# Antibody substitutions at the surface of an Asp23/Gls24 family protein

A loop tyrosine, offering both an aromatic ring and hydrogen-bonding groups, marked the antibody site on the target, an Asp23/Gls24 family envelope stress response protein from Candidatus Bipolaricaulota. All structures and binding effects described here were computed rather than measured.

Target sequence: MARDEELIGESPEEGQISISRDVIATIAGLAAVDVAGVAPPRGGTMPRGEAVRRLVEVELSEGRVRLALKVGVLYGHAVQEVAQALQTRVKAEVEKMTALPVDEVNVEVVRVVFPEEGRRKGRSS

Starting antibody Fv: VH: QITLKESGPTLVKPTQTLTLTCTFSGFSLSTPGVTVSWIRQPPGKALEWLALILGNDSTLNNPSLKSRLTVTKDTSKNQVVLTMTNMDPVDTATYYCARNLGTRGHDYWGQGTLVTVSS VL: DIQMTQSPSSLSTSVGDRVTITCRASQGVDDELAWYQQKPGKAPKLLIYEASNLYSGVASRFSGSGSGTDFTFTISSLQPEDVATYFCQQQYELPWTFGQGTKLEIK

A model of the two together, with the target as the first chain:
Amino acid sequence: MARDEELIGESPEEGQISISRDVIATIAGLAAVDVAGVAPPRGGTMPRGEAVRRLVEVELSEGRVRLALKVGVLYGHAVQEVAQALQTRVKAEVEKMTALPVDEVNVEVVRVVFPEEGRRKGRSS
Amino acid sequence: QITLKESGPTLVKPTQTLTLTCTFSGFSLSTPGVTVSWIRQPPGKALEWLALILGNDSTLNNPSLKSRLTVTKDTSKNQVVLTMTNMDPVDTATYYCARNLGTRGHDYWGQGTLVTVSS
Amino acid sequence: DIQMTQSPSSLSTSVGDRVTITCRASQGVDDELAWYQQKPGKAPKLLIYEASNLYSGVASRFSGSGSGTDFTFTISSLQPEDVATYFCQQQYELPWTFGQGTKLEIK
Repeated sequence: MARDEELIGESPEEGQISISRDVIATIAGLAAVDVAGVAPPRGGTMPRGEAVRRLVEVELSEGRVRLALKVGVLYGHAVQEVAQALQTRVKAEVEKMTALPVDEVNVEVVRVVFPEEGRRKGRSS
Repeated sequence: QITLKESGPTLVKPTQTLTLTCTFSGFSLSTPGVTVSWIRQPPGKALEWLALILGNDSTLNNPSLKSRLTVTKDTSKNQVVLTMTNMDPVDTATYYCARNLGTRGHDYWGQGTLVTVSS
Repeated sequence: DIQMTQSPSSLSTSVGDRVTITCRASQGVDDELAWYQQKPGKAPKLLIYEASNLYSGVASRFSGSGSGTDFTFTISSLQPEDVATYFCQQQYELPWTFGQGTKLEIK
């Protein structure tokens, strides 16, 4: 289902600028994949380009943003530190690029990527 | 010889906090890829994974119980502790701790401890 | 959450028969599926991991196959000591989830 867009006009004299939920999701996803210790939520490689928006659910209401991320974490990285870095980096980048306030960045860790897992799957191909 | 054993109360009242200790031997959580899970089984029902603890003190909890669960460890004592708040009769189950090796599953289990939640 | 559905829920058959139990995931789990045996009053015992790998010390009459969403567990020739409940479990996505179990009995 297509997501609703919300009009975000700053002033009547300047016209209106519309920011789609897909644009917000892409900005958030690009920021997320750059955080140390972040891994794909499913097997394989980290999504790139516009595909990064699959990591992100966006709630946009009355010009305010709430984000939910599903990610994996690499074994050996502290899960809480990775989650906090995600919250900080994603909030900062979305607010910078869109000028919309981000009220929440919810991080759900759905996978731990173990050393043998990467080695086993990479070699089987 | 790898062993795990659950200990703690077998009867708790509704709203009380449950604390269970898993004492293990024959392996270390410091070994890469070795983790410990808490898993429960209500009488006659499916197993439910509760939480995972890693050697670096990171934990991951089942989201359906996330606010109720705390898992900690004491590496010097080879112990992992589950704390579960606000117990309810639906939480009556046999509680297990088990060693997990990532994609190789849970290869050693404790014998389990039945916890009954009743007035 | 990924739901794991086993079939059948119970099975009664004879010593020496071939036993087949299936497990279906609501979403693909690659090969990250394990099979466990549980006898009354005891903890589960790991039999098969990564869909088809026999755990060390497990009898060769046990086997597993499948990938993605559909998995099969087989006992090639049922023995009296195989009376138990059998569970599948996915480890692809947290929370890890188990099938409801298949109770195996001997006629």

HC and LC denote the antibody's heavy and light chains, each numbered sequentially. Initially, HC CDR1 and CDR2 met target Y75, H77 and V79, LC CDR3 lay against target R42, V110 and R111, and acidic LC residues paired with target R120 and K121. Each design was made from the template, the best sequence up to that point.

## The charged LC surface and the tyrosine loop

Introduced into the starting antibody, LC D31->R + LC E93->G was a large setback for predicted binding. LC D31 had formed a salt bridge with target R120, and LC E93 with target R42. The new arginine found no stable partner, the glycine only grazed target V110, and the antibody shifted. Replacing acids beside a basic surface probably cost attraction, although neither substitution was tested alone.

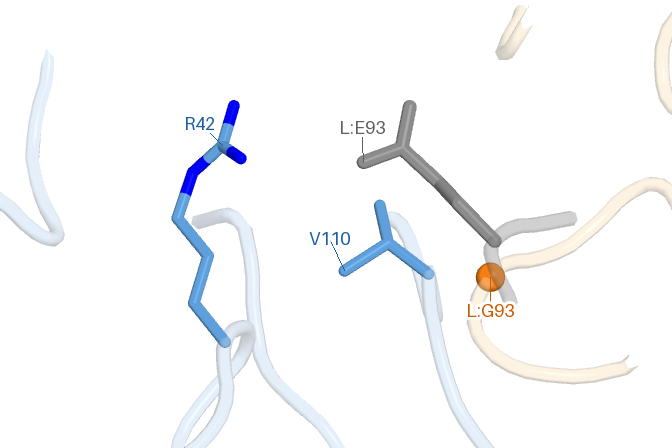
LC E93->G beside target R42 and V110, with the old side chain in gray, the new residue in orange and target residues in blue. Only one of the repeated predictions is pictured each time, with dashes for its possible hydrogen bonds; the text follows the consensus of the predictions, so the two can differ.

The HC T31->S + HC T35->I + HC N56->V design was predicted to bind far less avidly than the template. HC S31 gained a backbone hydrogen bond to target Y75, and HC I35 still rested on target F114. HC V56, however, exchanged the asparagine's hydrogen bond to the target H77 backbone for packing against target A78, and the binding orientation moved. A valine side chain cannot satisfy a backbone polar group, which may have contributed to the loss.

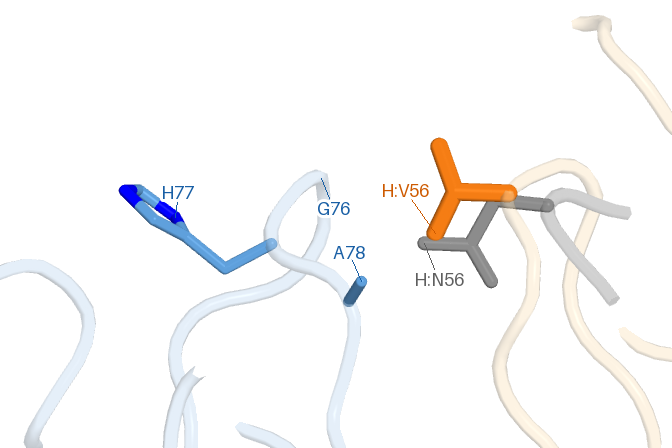
HC N56->V with target G76, H77 and A78.

For HC P32->R + HC L101->R + LC E93->L, the model expected binding to rise, and this design became the template. HC P32 had only brushed target Y75, whereas the arginine lay against target P115. HC position 101 had no persistent contact before or after. LC L93 gave up the salt bridge to target R42 but packed against target V110, while neighboring LC Y92 gained a hydrogen bond to the target G43 backbone. The bridge thus appeared dispensable here, perhaps because leucine supplied nonpolar surface that glycine had lacked.

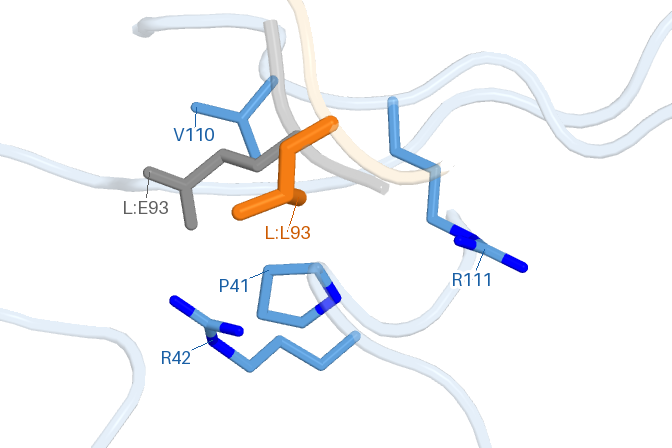
LC E93->L among target P41, R42, V110 and R111.

## The target's strands and the antibody's CDR3 loops

Once HC L54->V + HC L60->Y was made, the predicted interaction was severely undermined. HC L54 had packed against target Y75, and HC L60 against target V79 and V109. The design could not be placed reliably, so its contacts were unknown. Valine may have been too short for the first site, or tyrosine too bulky for the second.

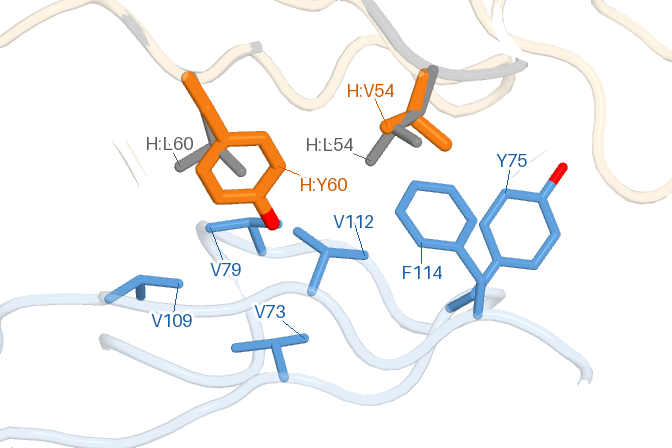
HC L54->V + HC L60->Y laid onto the template's pose, near target Y75, V79, V109 and V112.

In this antibody, HC T103->N + LC D30->E was an improvement for modelled binding, and both substitutions were carried forward. HC position 103 moved from glancing contact with target R119 to equally light contact with target F114 and R120. Either acid at LC position 30 only skimmed target G43. LC L93 gained packing against target R111 as LC E32 and Y92 lost their contacts with it. These changes did not clearly explain the gain.

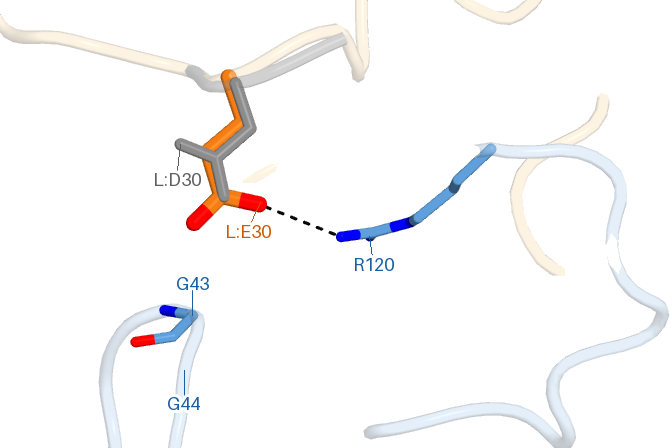
LC D30->E near target G43, G44 and R120.

The HC N103->E + LC N53->E design was expected to bind less avidly than the template. HC E103 sat more fully against target F114 than the asparagine had, while LC position 53 stayed out of steady contact. The template's backbone hydrogen bond from HC T31 to target Y75 disappeared. A carboxylate against a phenyl ring may have given up water without adequate compensation.

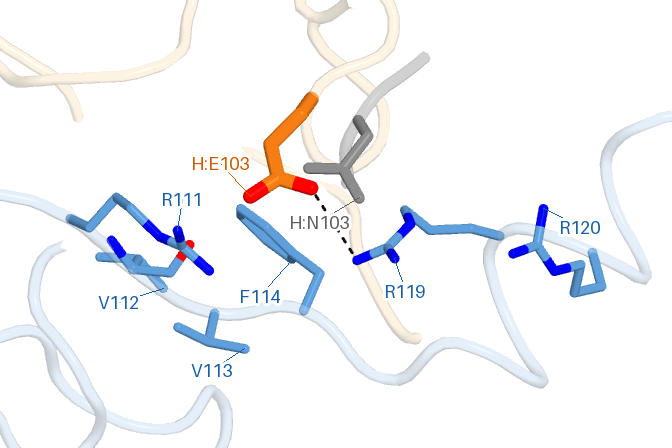
HC N103->E with target R111, F114, R119 and R120.

For HC G33->W + HC R104->D + LC Y92->H, the model expected binding to fall. The tryptophan kept the glycine's backbone hydrogen bond to target Y75 and spread across target Y75, F114, P115, E117 and G118. HC D104 reached target K121, where the arginine had lacked a steady partner. LC H92 still lay on target R42 but lost the hydrogen bond to the target G43 backbone. The antibody shifted and HC R32 left target P115, suggesting that the added contacts came at the expense of the existing fit.

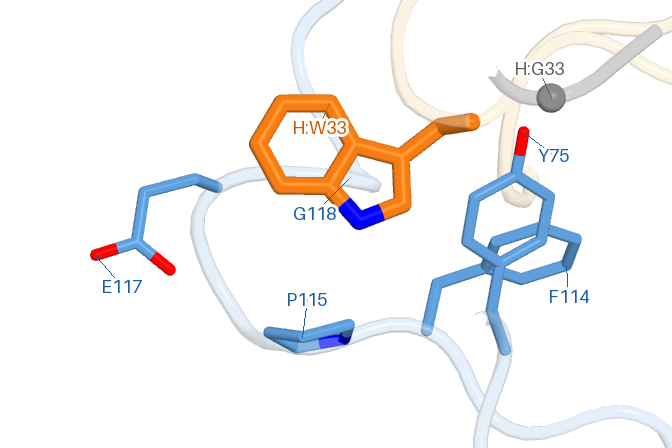
HC G33->W with target Y75, F114, P115, E117 and G118.

## The backbone around target V79 and the charged tail

With HC S58->N + HC N103->V in place, the computed interaction was greatly weakened. HC S58 had packed against target V79 and hydrogen-bonded to its backbone. The asparagine did the same and also reached target A78 and the H77 backbone, but HC N56 lost its own bond there, possibly through competition. HC V103 settled against target R119 instead of brushing target F114 and R120. Contacts from HC T31 to target Y75 and from HC T35 to target F114 also vanished.

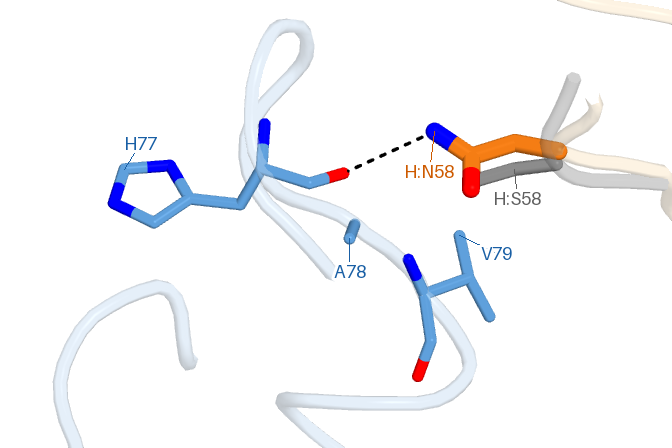
HC S58->N beside target H77, A78 and V79.

Introduced into the template, LC D31->W + LC E32->Y was a neutral change for predicted binding and was not retained. LC D31 had by then only grazed target R120, while LC E32 formed a salt bridge with it. Neither aromatic replacement engaged the target consistently. Either that bridge mattered little, or its loss was offset by a new one between HC R101 and target E117 and by LC W96 packing against target F114.

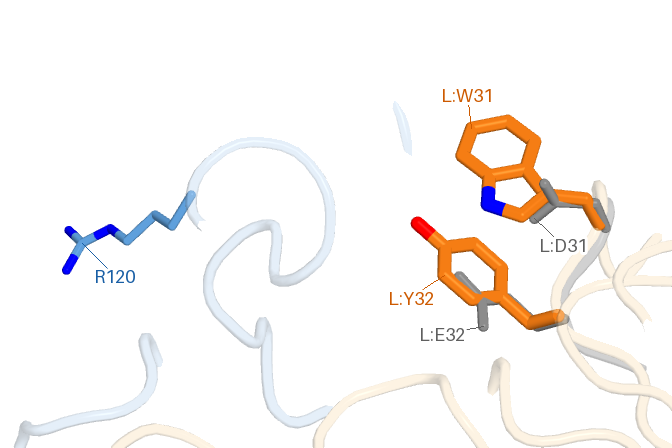
LC D31->W + LC E32->Y near target R120.

The HC S58->L + LC D31->E + LC E32->Q design was predicted to bind much less avidly than the template. No dependable bound arrangement emerged. Leucine lacked the hydroxyl that had bonded to the target V79 backbone, and glutamine lacked the charge that had paired with target R120. Because both LC positions had just tolerated larger changes, the loss of serine was the likelier cause.

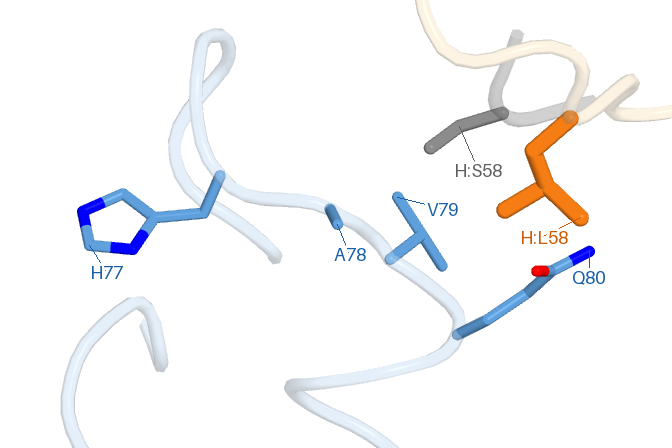
HC S58->L with target H77, A78, V79 and Q80.

For HC G102->R + HC R104->H, binding was expected to decline. HC R102 pressed against target F114, which the glycine had scarcely reached, and HC position 104 remained without a stable partner. The HC T31 backbone bond to target Y75 was lost. A side chain at HC position 102 may have disturbed the neighboring fit.

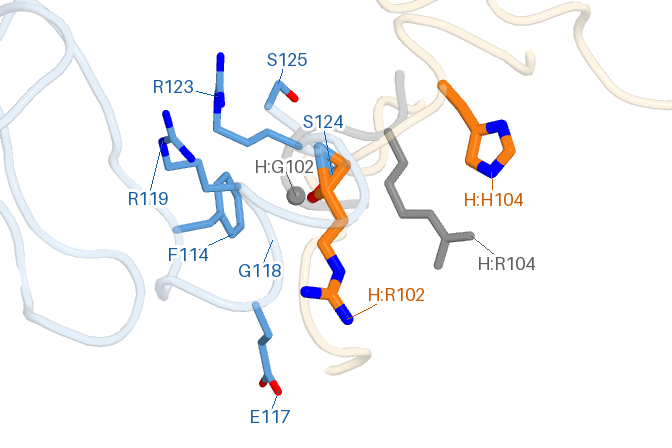
HC G102->R + HC R104->H near target F114, E117, G118 and R119.

Once HC S58->E + LC N53->V was made, the modelled interaction was undermined. The glutamate kept the serine's contacts with target V79, adding packing against target A78 and a hydrogen bond to the target Q80 backbone. LC position 53 again had no lasting contact. HC T31 and N56 lost their bonds to target Y75 and H77, respectively, so a larger residue at HC position 58 again seemed to gain contacts at its neighbors' expense.

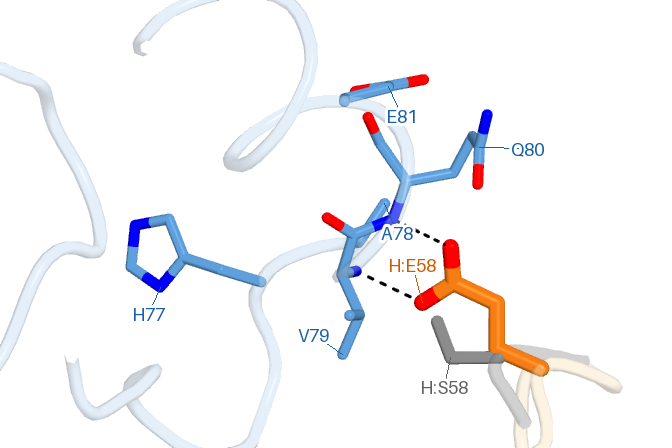
HC S58->E beside target H77, A78, V79, Q80 and E81.

## The surface around target V110, V112 and F114

Placed in the template, HC H106->F + LC E30->D was neutral for computed binding and was not kept. Neither residue at HC position 106 held a target contact, and LC D30 skimmed target G43 as the glutamate had. New contacts from HC V34 to target Y75 and from LC W96 to target F114 brought no evident benefit. The tolerated reversal at LC position 30 hinted that HC T103->N had mattered more in their earlier pairing.

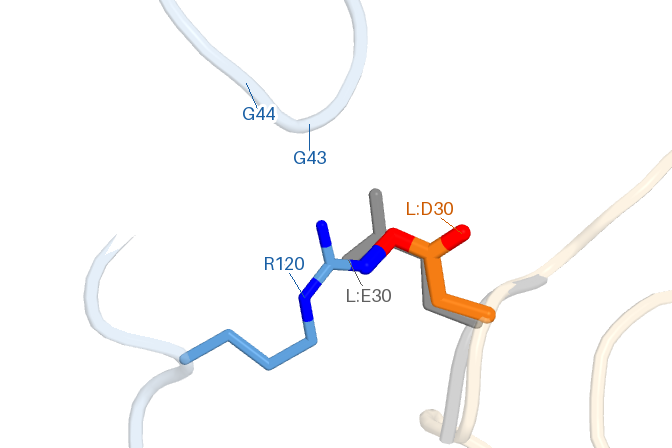
LC E30->D near target G43, G44 and R120.

The HC L54->M + LC Y55->R design was predicted to bind more avidly than the template and replaced it. Methionine preserved the leucine's packing against target Y75 and extended to target V112, while LC position 55 had no steady contact in either form. Target Y75 gained a hydrogen bond from the HC V34 backbone and packing from HC T35, and HC R101 formed a salt bridge with target E117. The longer, flexible methionine plausibly fitted this nonpolar patch better, although an indirect LC contribution could not be excluded.

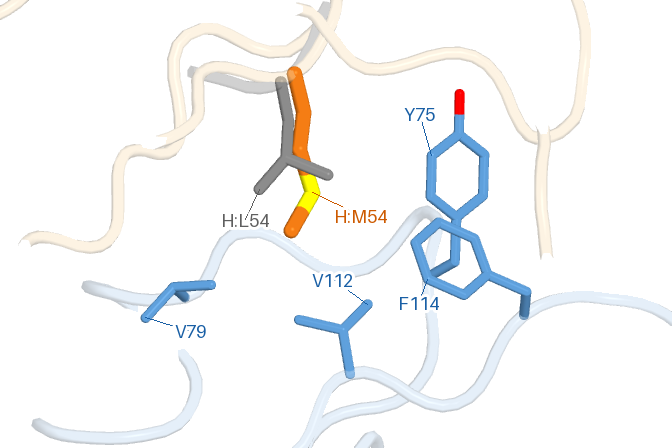
HC L54->M among target Y75, V79, V112 and F114.

For HC G102->V + LC L93->V, the model expected binding to fall sharply. HC V102 turned the glycine's faint contact with target F114 into packing, but LC W96 lost that ring and HC R101 lost its bridge to target E117. LC V93 retained the leucine's contact with target R111 but not with target V110. Crowding at the first position and insufficient reach at the second were both plausible causes.

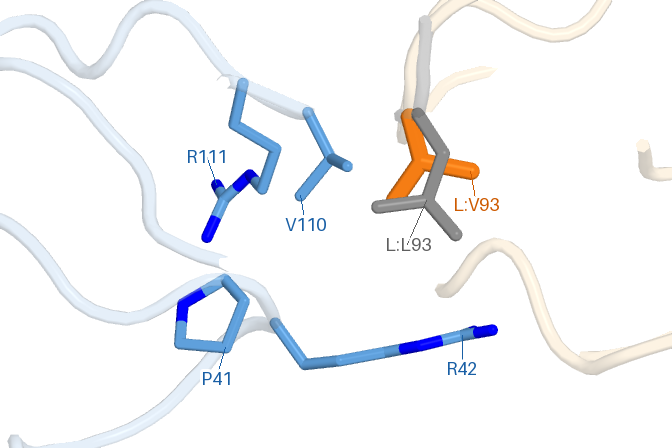
LC L93->V with target P41, R42, V110 and R111.

## The assembled interface

The best design carried HC P32->R + HC L54->M + HC L101->R + HC T103->N + LC D30->E + LC Y55->R + LC E93->L. It was predicted to bind far better than the starting antibody, with a confidently modelled interface.

Best design: VH: QITLKESGPTLVKPTQTLTLTCTFSGFSLSTRGVTVSWIRQPPGKALEWLALIMGNDSTLNNPSLKSRLTVTKDTSKNQVVLTMTNMDPVDTATYYCARNRGNRGHDYWGQGTLVTVSS VL: DIQMTQSPSSLSTSVGDRVTITCRASQGVEDELAWYQQKPGKAPKLLIYEASNLRSGVASRFSGSGSGTDFTFTISSLQPEDVATYFCQQQYLLPWTFGQGTKLEIK

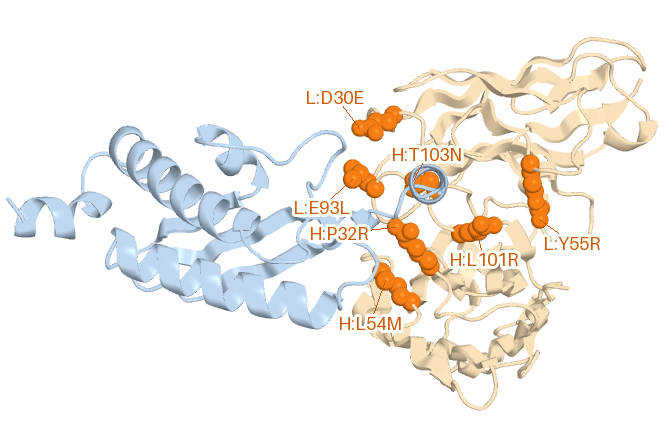
The whole final complex, with the target in pale blue, the antibody in pale orange and side chains differing from the start as orange spheres.

The predictions favored a binder that surrounded target Y75 with backbone hydrogen bonds from HC T31, G33 and V34, supported by HC T35 and a flexible nonpolar side chain at HC position 54. Small polar residues, HC N56 and S58, suited the backbone at target H77 and V79. Leucines at HC position 60 and LC positions 93 and 94 covered target V109 through R111, while LC Y92 engaged target R42 and G43. Arginines at HC positions 32, 101 and 104 met target P115 and E117, and LC W96 rested on target F114. The acids at LC positions 31 and 32 appeared replaceable by aromatic residues.

The predictions disfavored designs that enlarged HC G33, S58 or G102, replaced HC N103 with glutamate or valine, removed the polar group at HC position 56, or shortened the side chain at HC position 54 or LC position 93. Because substitutions came in groups, each of these preferences remained an inference. Across the series, extra contact at one position repeatedly failed to improve predicted binding when established hydrogen bonds around the tyrosine loop were lost.